# Reading a nanobody interface with a staphylococcal XRE regulator

The target is an XRE family transcriptional regulator from Staphylococcus, possibly a single domain of it. The site spans several helices and their connecting loops, mixing charged side chains with hydrophobic ones.

Target sequence: MTPIKEIIEAIEKLFEKETGYKIAKNSGLPYQTVQDLRNGKASLSDARFRTIIKLYEYQRSLENKEDK

The binder is a nanobody of 123 residues, starting as: QLQLVESGGGLVQPGGSLRLSCEASGFGYGLINMGWYRQAPGKQRELVAFIRRGDRTDYADSVKGRFTISRDNAKNTVYLQMNSLRPEDTAIYYCAKRVYYDRYGEPGVEYYWGKGTPVTVSS

The predicted pose of the binder on its target:
Amino acid sequence: MTPIKEIIEAIEKLFEKETGYKIAKNSGLPYQTVQDLRNGKASLSDARFRTIIKLYEYQRSLENKEDK
Amino acid sequence: QLQLVESGGGLVQPGGSLRLSCEASGFGYGLINMGWYRQAPGKQRELVAFIRRGDRTDYADSVKGRFTISRDNAKNTVYLQMNSLRPEDTAIYYCAKRVYYDRYGEPGVEYYWGKGTPVTVSS
Repeated sequence: MTPIKEIIEAIEKLFEKETGYKIAKNSGLPYQTVQDLRNGKASLSDARFRTIIKLYEYQRSLENKEDK
Repeated sequence: QLQLVESGGGLVQPGGSLRLSCEASGFGYGLINMGWYRQAPGKQRELVAFIRRGDRTDYADSVKGRFTISRDNAKNTVYLQMNSLRPEDTAIYYCAKRVYYDRYGEPGVEYYWGKGTPVTVSS
């Protein structure tokens, strides 16, 4: 599994388990931007790298909280 | 409004092949989280093949190695290539899109369905 696939899978988990509202709030992204990415109106592969990092870091923060 | 229109079903002999098409239209939803489901008479609708973001695919065990899901973003169409067809593949085949929503403070999922295309595999 490549690192890119691992990042996409982590963001997909985030999109499935969290509301778009919580994702937007905690990632610092506009709500509609999150929903468009979540449902494929906007391409995740064409998103700014900063957007991908914000989503990935939020998912990783949730995983770290679960490990405590 | 998202619409899904299936085509390509028909009557085919065992061992034959068919290619199903699902043309999507509506407010710019991408061809992610889409799949093919089937329902035989008297049975529950079951997943056949599903395509996720990054072209990751899932297949029912009964169709692995025989069926292939794919997409063509330029044509806004998802395909199901069905090879080595068997009588037990006889069913109405439905295209579906999974859409995520926020619902009462929780994540929710809704499915958009096509009307179905019948496939009959019989000698």

Every structure and every verdict on binding here comes from computation, and none from experiment. Numbering runs sequentially along each chain rather than following an antibody scheme. Each mutant is compared with the parent sequence, meaning the best design so far. All mutations are in the nanobody, whose binding loops are CDR1, CDR2 and CDR3.

## 1. Y100D

In CDR3, Y100 lies against target E16 and R38, hydrogen-bonding to E16 and, through its backbone, to N39. Does Y100D make the nanobody a better predicted binder?

No, a far worse one. The mutant has no reliable modelled pose. Aspartate probably fails by removing the ring and bringing negative charge close to target E16.

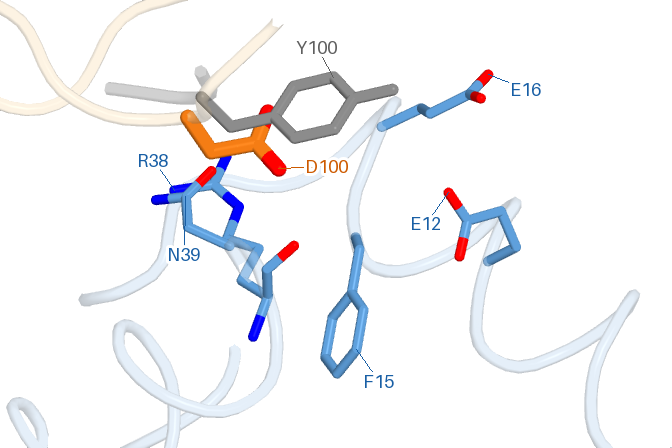
Y100D overlaid on the parent's pose, with the old side chain gray, the new one orange, and target E16, R38 and N39 blue. Dashes in these pictures mark polar contacts in a single prediction; the text counts only contacts that most of the models share.

## 2. G105T

G105 in CDR3 only grazes target T19. Does G105T affect predicted binding?

It doesn't appear to. Threonine also just brushes T19, suggesting there is room for a small side chain but little for it to grip. The mutation is not kept.

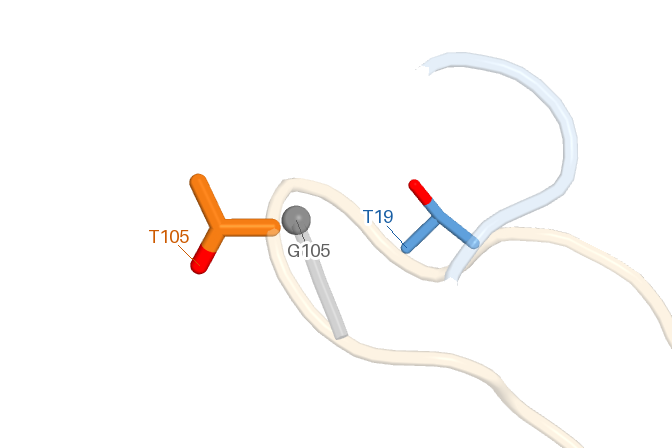
G105T beside target T19.

## 3. E106S

E106 in CDR3 makes only marginal contact with target T19. Is E106S predicted to be beneficial, detrimental or neutral?

Neutral. Serine stays equally peripheral, so the negative charge seems to contribute little. The parent sequence keeps its glutamate.

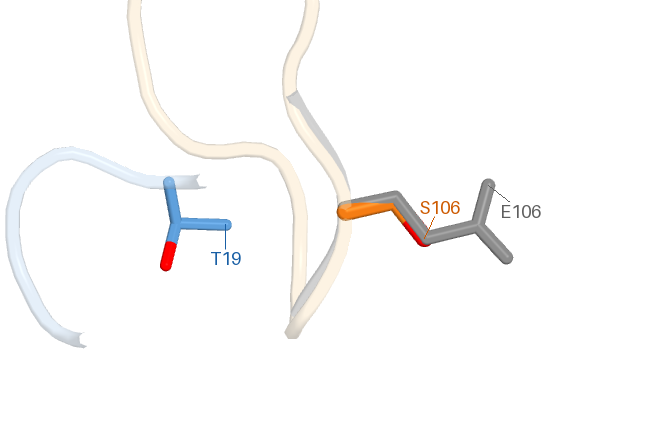
E106S beside target T19.

## 4. D102S

D102 in CDR3 forms a salt bridge with target R38, rests on T19, and hydrogen-bonds to Y31 and the backbone of G20 and Y21. How should D102S rank against the parent sequence in predicted binding?

Far below it. No dependable pose emerges. Serine can form hydrogen bonds, but it likely lacks the charge and reach to hold this network together.

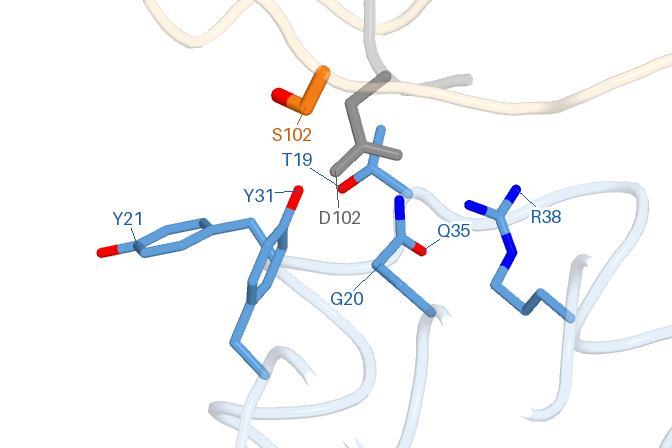
D102S with target T19, G20, Y21, Y31 and R38.

## 5. Y29E and K97S

Y29 in CDR1 leans on target N39 and K41, while K97 in CDR3 hydrogen-bonds to the backbone of that same N39. Do Y29E and K97S together improve predicted binding?

No, they weaken it, and the nanobody's placement becomes uncertain. Glutamate lacks the flat ring and serine may be too short for lysine's bond, but either mutation could be responsible.

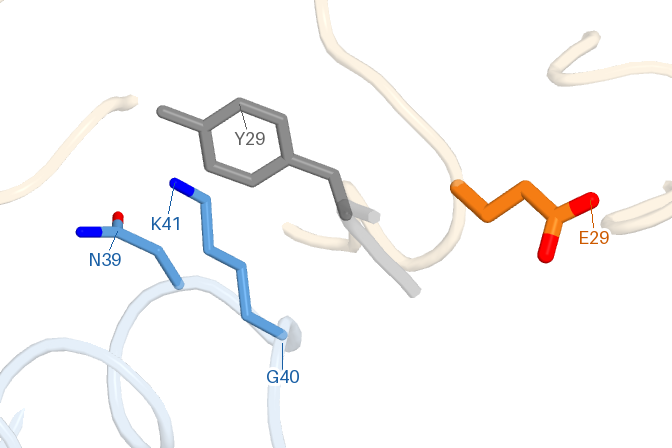
Y29E with target N39, G40 and K41.

## 6. Y100A and G105F

Within CDR3, Y100 engages target E16, R38 and N39, whereas G105 hardly reaches target T19. Do Y100A and G105F change how the nanobody binds?

They seem to: predicted binding weakens, with no pose firm enough to reveal new contacts. Losing the tyrosine ring is a plausible cause, although the added phenylalanine may also matter.

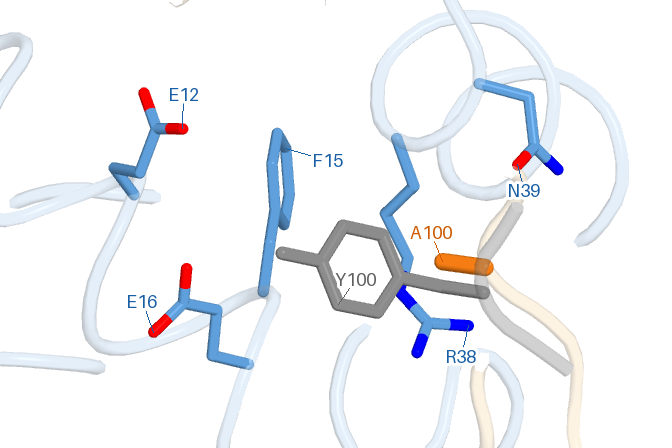
Y100A with target E16, R38 and N39.

## 7. D102Y

The nanobody's D102 pairs with target R38 and bonds to G20, Y21 and Y31. Which describes the expected effect of D102Y: beneficial, detrimental or neutral?

Detrimental, and strongly so. The complex cannot be modelled with confidence. A bulky neutral ring probably cannot replace a compact carboxylate among these polar groups.

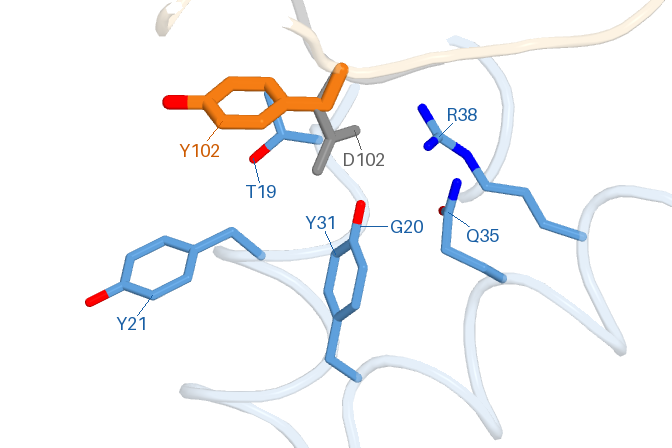
D102Y overlaid on the parent's pose, near target T19, G20, Y21, Y31 and R38.

## 8. R53K

R53 in CDR2 forms a salt bridge with target E12, lies against F15 and L44, and hydrogen-bonds to the backbone of L37 and R38. Where should R53K rank against the parent sequence in predicted binding?

Far below it, with no trustworthy pose. Lysine keeps the positive charge, so the site likely depends on arginine's flat guanidinium group, which can donate hydrogen bonds in several directions at once.

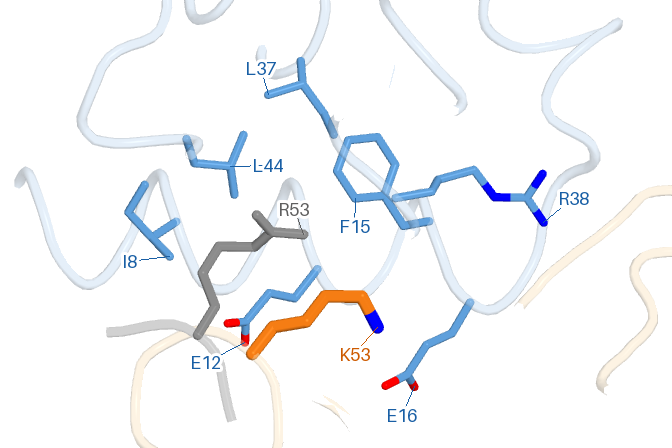
R53K with target E12, F15, L37, R38 and L44.

## 9. Y100N

The nanobody's Y100 offers target E16 both packing and a hydrogen bond, and also meets R38 and N39. Does Y100N give a better predicted binder?

No, a worse one, whose contacts are unresolved. Asparagine is polar but much smaller, which suggests that hydrogen-bonding ability is insufficient without tyrosine's reach and surface.

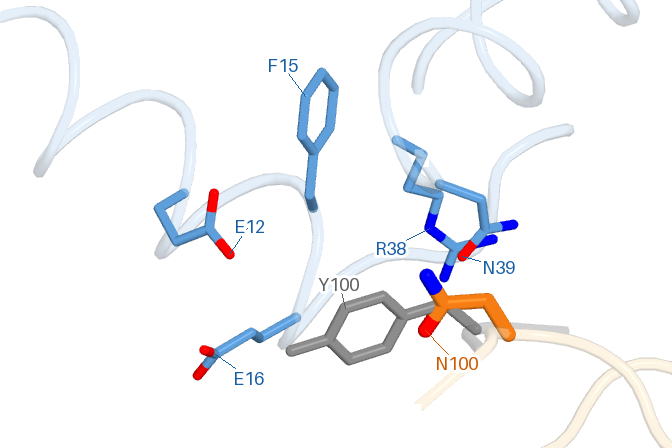
Y100N overlaid on the parent's pose, near target E16, R38 and N39.

## 10. D102I

Besides its salt bridge and hydrogen bonds, the nanobody's D102 presses against target T19. Does D102I have any effect on binding?

It seems to: predicted binding weakens greatly, and no convincing pose remains. Isoleucine could supply packing, but its side chain would presumably leave target R38 and the nearby backbone without a polar partner.

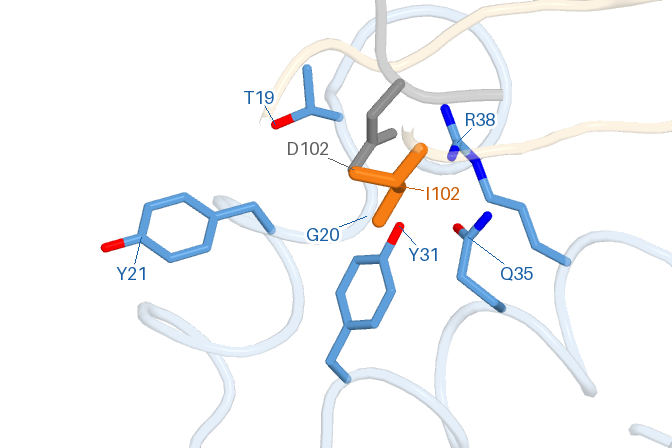
D102I overlaid on the parent's pose, near target T19, G20, Y21, Y31 and R38.

## 11. Y100N and P107W

In CDR3, Y100 contacts target E16, R38 and N39, and P107 sits against target K17 and E18. Is combining Y100N with P107W predicted to help, harm or do neither?

To harm, severely. The binding geometry is left in doubt. Because Y100N alone costs less, tryptophan probably adds damage, perhaps through its bulk or the loss of proline's rigidity.

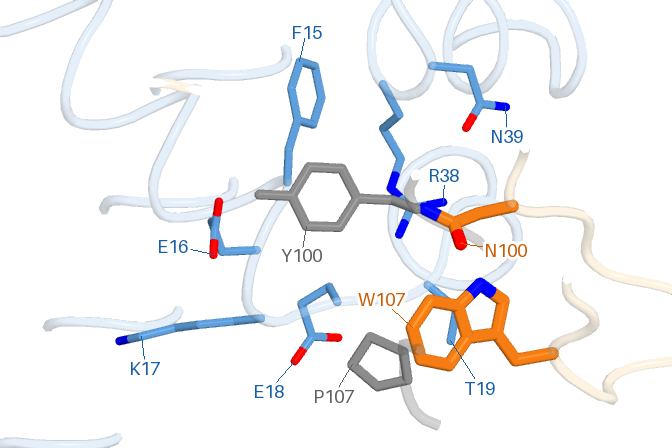
Y100N and P107W with target E16, K17, E18, R38 and N39.

## 12. R56Y

R56 in CDR2 only skims target K5 and E9. How should R56Y rank against the parent sequence in predicted binding?

Above it. Tyrosine settles against target K5, plausibly because a neutral ring can lie along lysine's hydrocarbon stem without repelling its charge.

Elsewhere, nanobody G30 gains a backbone hydrogen bond with target N39, nanobody N33 bonds to target E12, and nanobody R52 comes near the like-charged target K5. The nanobody loses the bonds from K97 to target N39 and from D102 to target Y21 and Y31, so the gain may reflect a wider adjustment. R56Y joins the parent sequence.

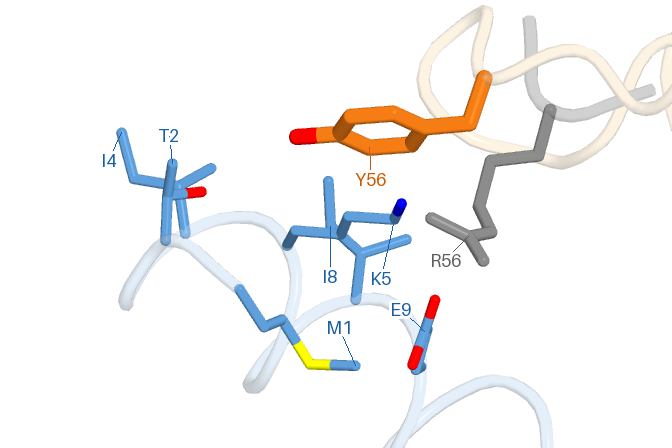
R56Y with target K5, I8 and E9.

## 13. D102H and P107H

The nanobody's D102 now contacts target T19, G20 and R38, and its P107 rests along target K17, E18 and T19. Do D102H and P107H make a better predicted binder?

No, a much worse one that cannot be placed reliably. Losing the carboxylate would fit the other D102 mutants, though the two histidines' effects cannot be separated.

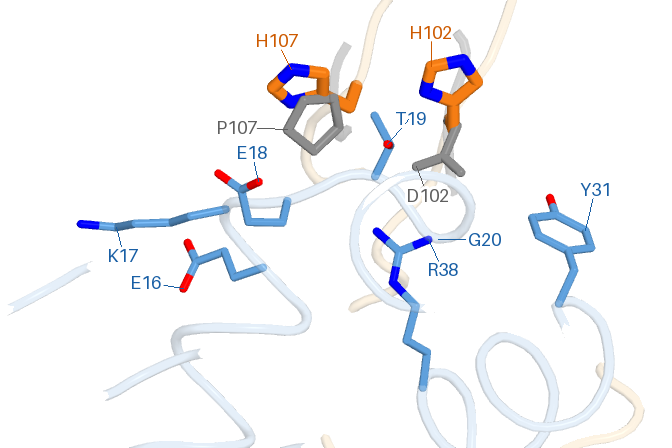
D102H and P107H overlaid on the parent's pose, near target K17, E18, T19, G20 and R38.

## 14. Y100K

The nanobody's Y100 now hydrogen-bonds to target E12, nestles among E12, F15, E16 and R38, and keeps its backbone bond to N39. Does Y100K alter binding?

It seems to: predicted binding falls sharply, leaving no clear pose. Despite the nearby glutamates, a flexible positive chain apparently cannot replace the ring, and target R38 may repel it.

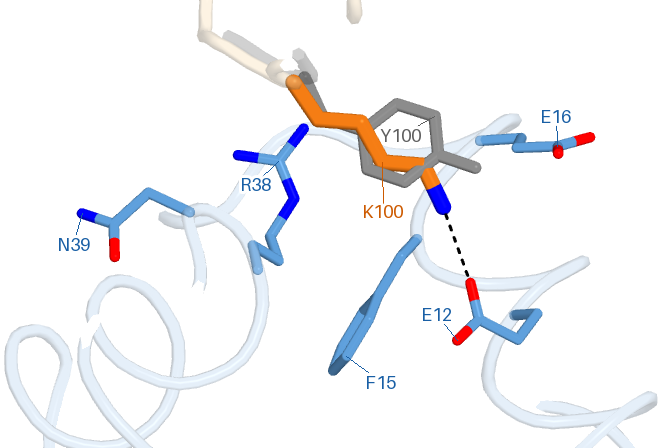
Y100K with target E12, F15, E16, R38 and N39.

## 15. Y104G

Y104 in CDR3 has no consistent contact with the target. Is the predicted effect of Y104G beneficial, detrimental or neutral?

Beneficial. Glycine makes no lasting contact either, so contacts do not explain the gain. It may let the loop turn more easily. Y104G is carried forward alongside R56Y.

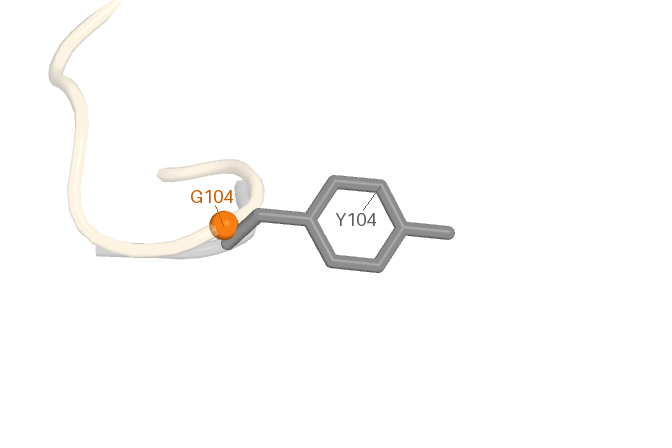
Y104G, with no target residue close enough to be drawn.

## 16. G54M and Y101V

G54 in CDR2 scarcely reaches target I8, and Y101 in CDR3 only brushes target R38. Where does a mutant with G54M and Y101V rank in predicted binding?

Above the parent sequence. Methionine fits against target I8 and S45, while valine remains at the fringe of R38. Nanobody Y56 gains packing with target I8, as do nanobody I32 and Y100 with target N39, while nanobody R53 loses its contact with target L44.

Covering the hydrophobic I8 is a plausible explanation, but neither mutation is tested alone. Both are kept.

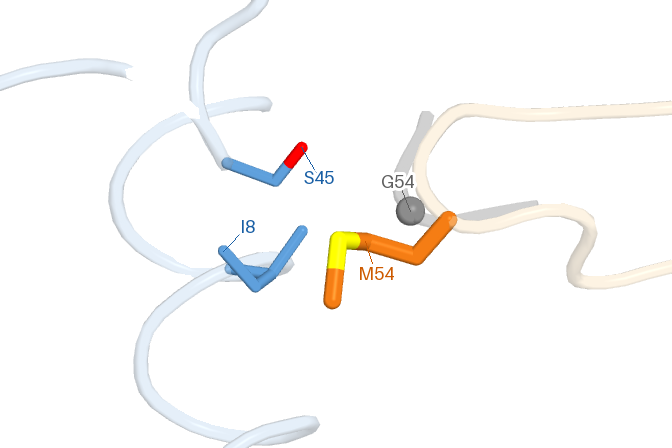
G54M with target I8 and S45.

## 17. P107K

P107 in CDR3 lies along target K17, E18 and T19. Does P107K make the nanobody a better predicted binder?

No, a far worse one. Lysine hydrogen-bonds to the backbone of target E16 but gives up proline's packing. Nanobody R52 leaves target K5 and E9 for a salt bridge with E16, and nanobody N33 loses its bond to target E12. Nanobody Y29 and R53 regain contact with target K41 and L44, respectively, apparently without compensating. Proline probably provides both a close fit and a useful loop shape, and it stays.

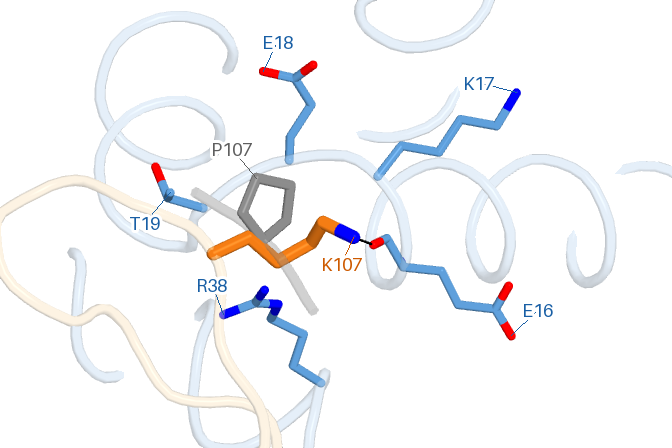
P107K with target E16, K17, E18 and T19.

## The resulting design

The best design carries G54M, R56Y, Y101V and Y104G, and its predicted binding is far better than that of the starting nanobody, with a confidently modelled interface.

Its sequence is: QLQLVESGGGLVQPGGSLRLSCEASGFGYGLINMGWYRQAPGKQRELVAFIRRMDYTDYADSVKGRFTISRDNAKNTVYLQMNSLRPEDTAIYYCAKRVYVDRGGEPGVEYYWGKGTPVTVSS

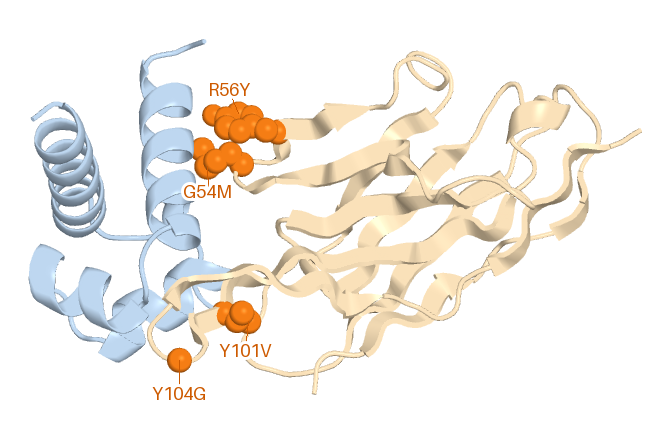
The whole final complex, with the target pale blue, the nanobody pale orange, and side chains that differ from the start as orange spheres.

## What this target wants from a binder

The predictions favor a core of precisely shaped nanobody side chains. Arginine at 53 links target E12 to the backbone of L37 and R38. Tyrosine at 100 fits among target E12, F15, E16, R38 and N39. Aspartate at 102 pairs with target R38 and bonds to the G20 backbone, and proline at 107 lies along target K17 to T19.

Around this core, CDR1 holds target N39 and G40 through packing and backbone bonds, while nanobody R52 and R98 form salt bridges with target E9 and E16, respectively. Near target K5 and I8, the predictions favor uncharged packing residues: tyrosine at 56, and methionine at 54, the latter tested only together with valine at 101. They also favor glycine at nanobody position 104 and are indifferent to threonine at 105 or serine at 106.

They argue against shrinking or charging the nanobody's Y100, removing its D102 carboxylate, replacing its P107 with a long or bulky residue, or combining Y29E with K97S. Even R53K is strongly disfavored, so matching this target's charges appears to be insufficient without matching its shape and hydrogen-bond geometry.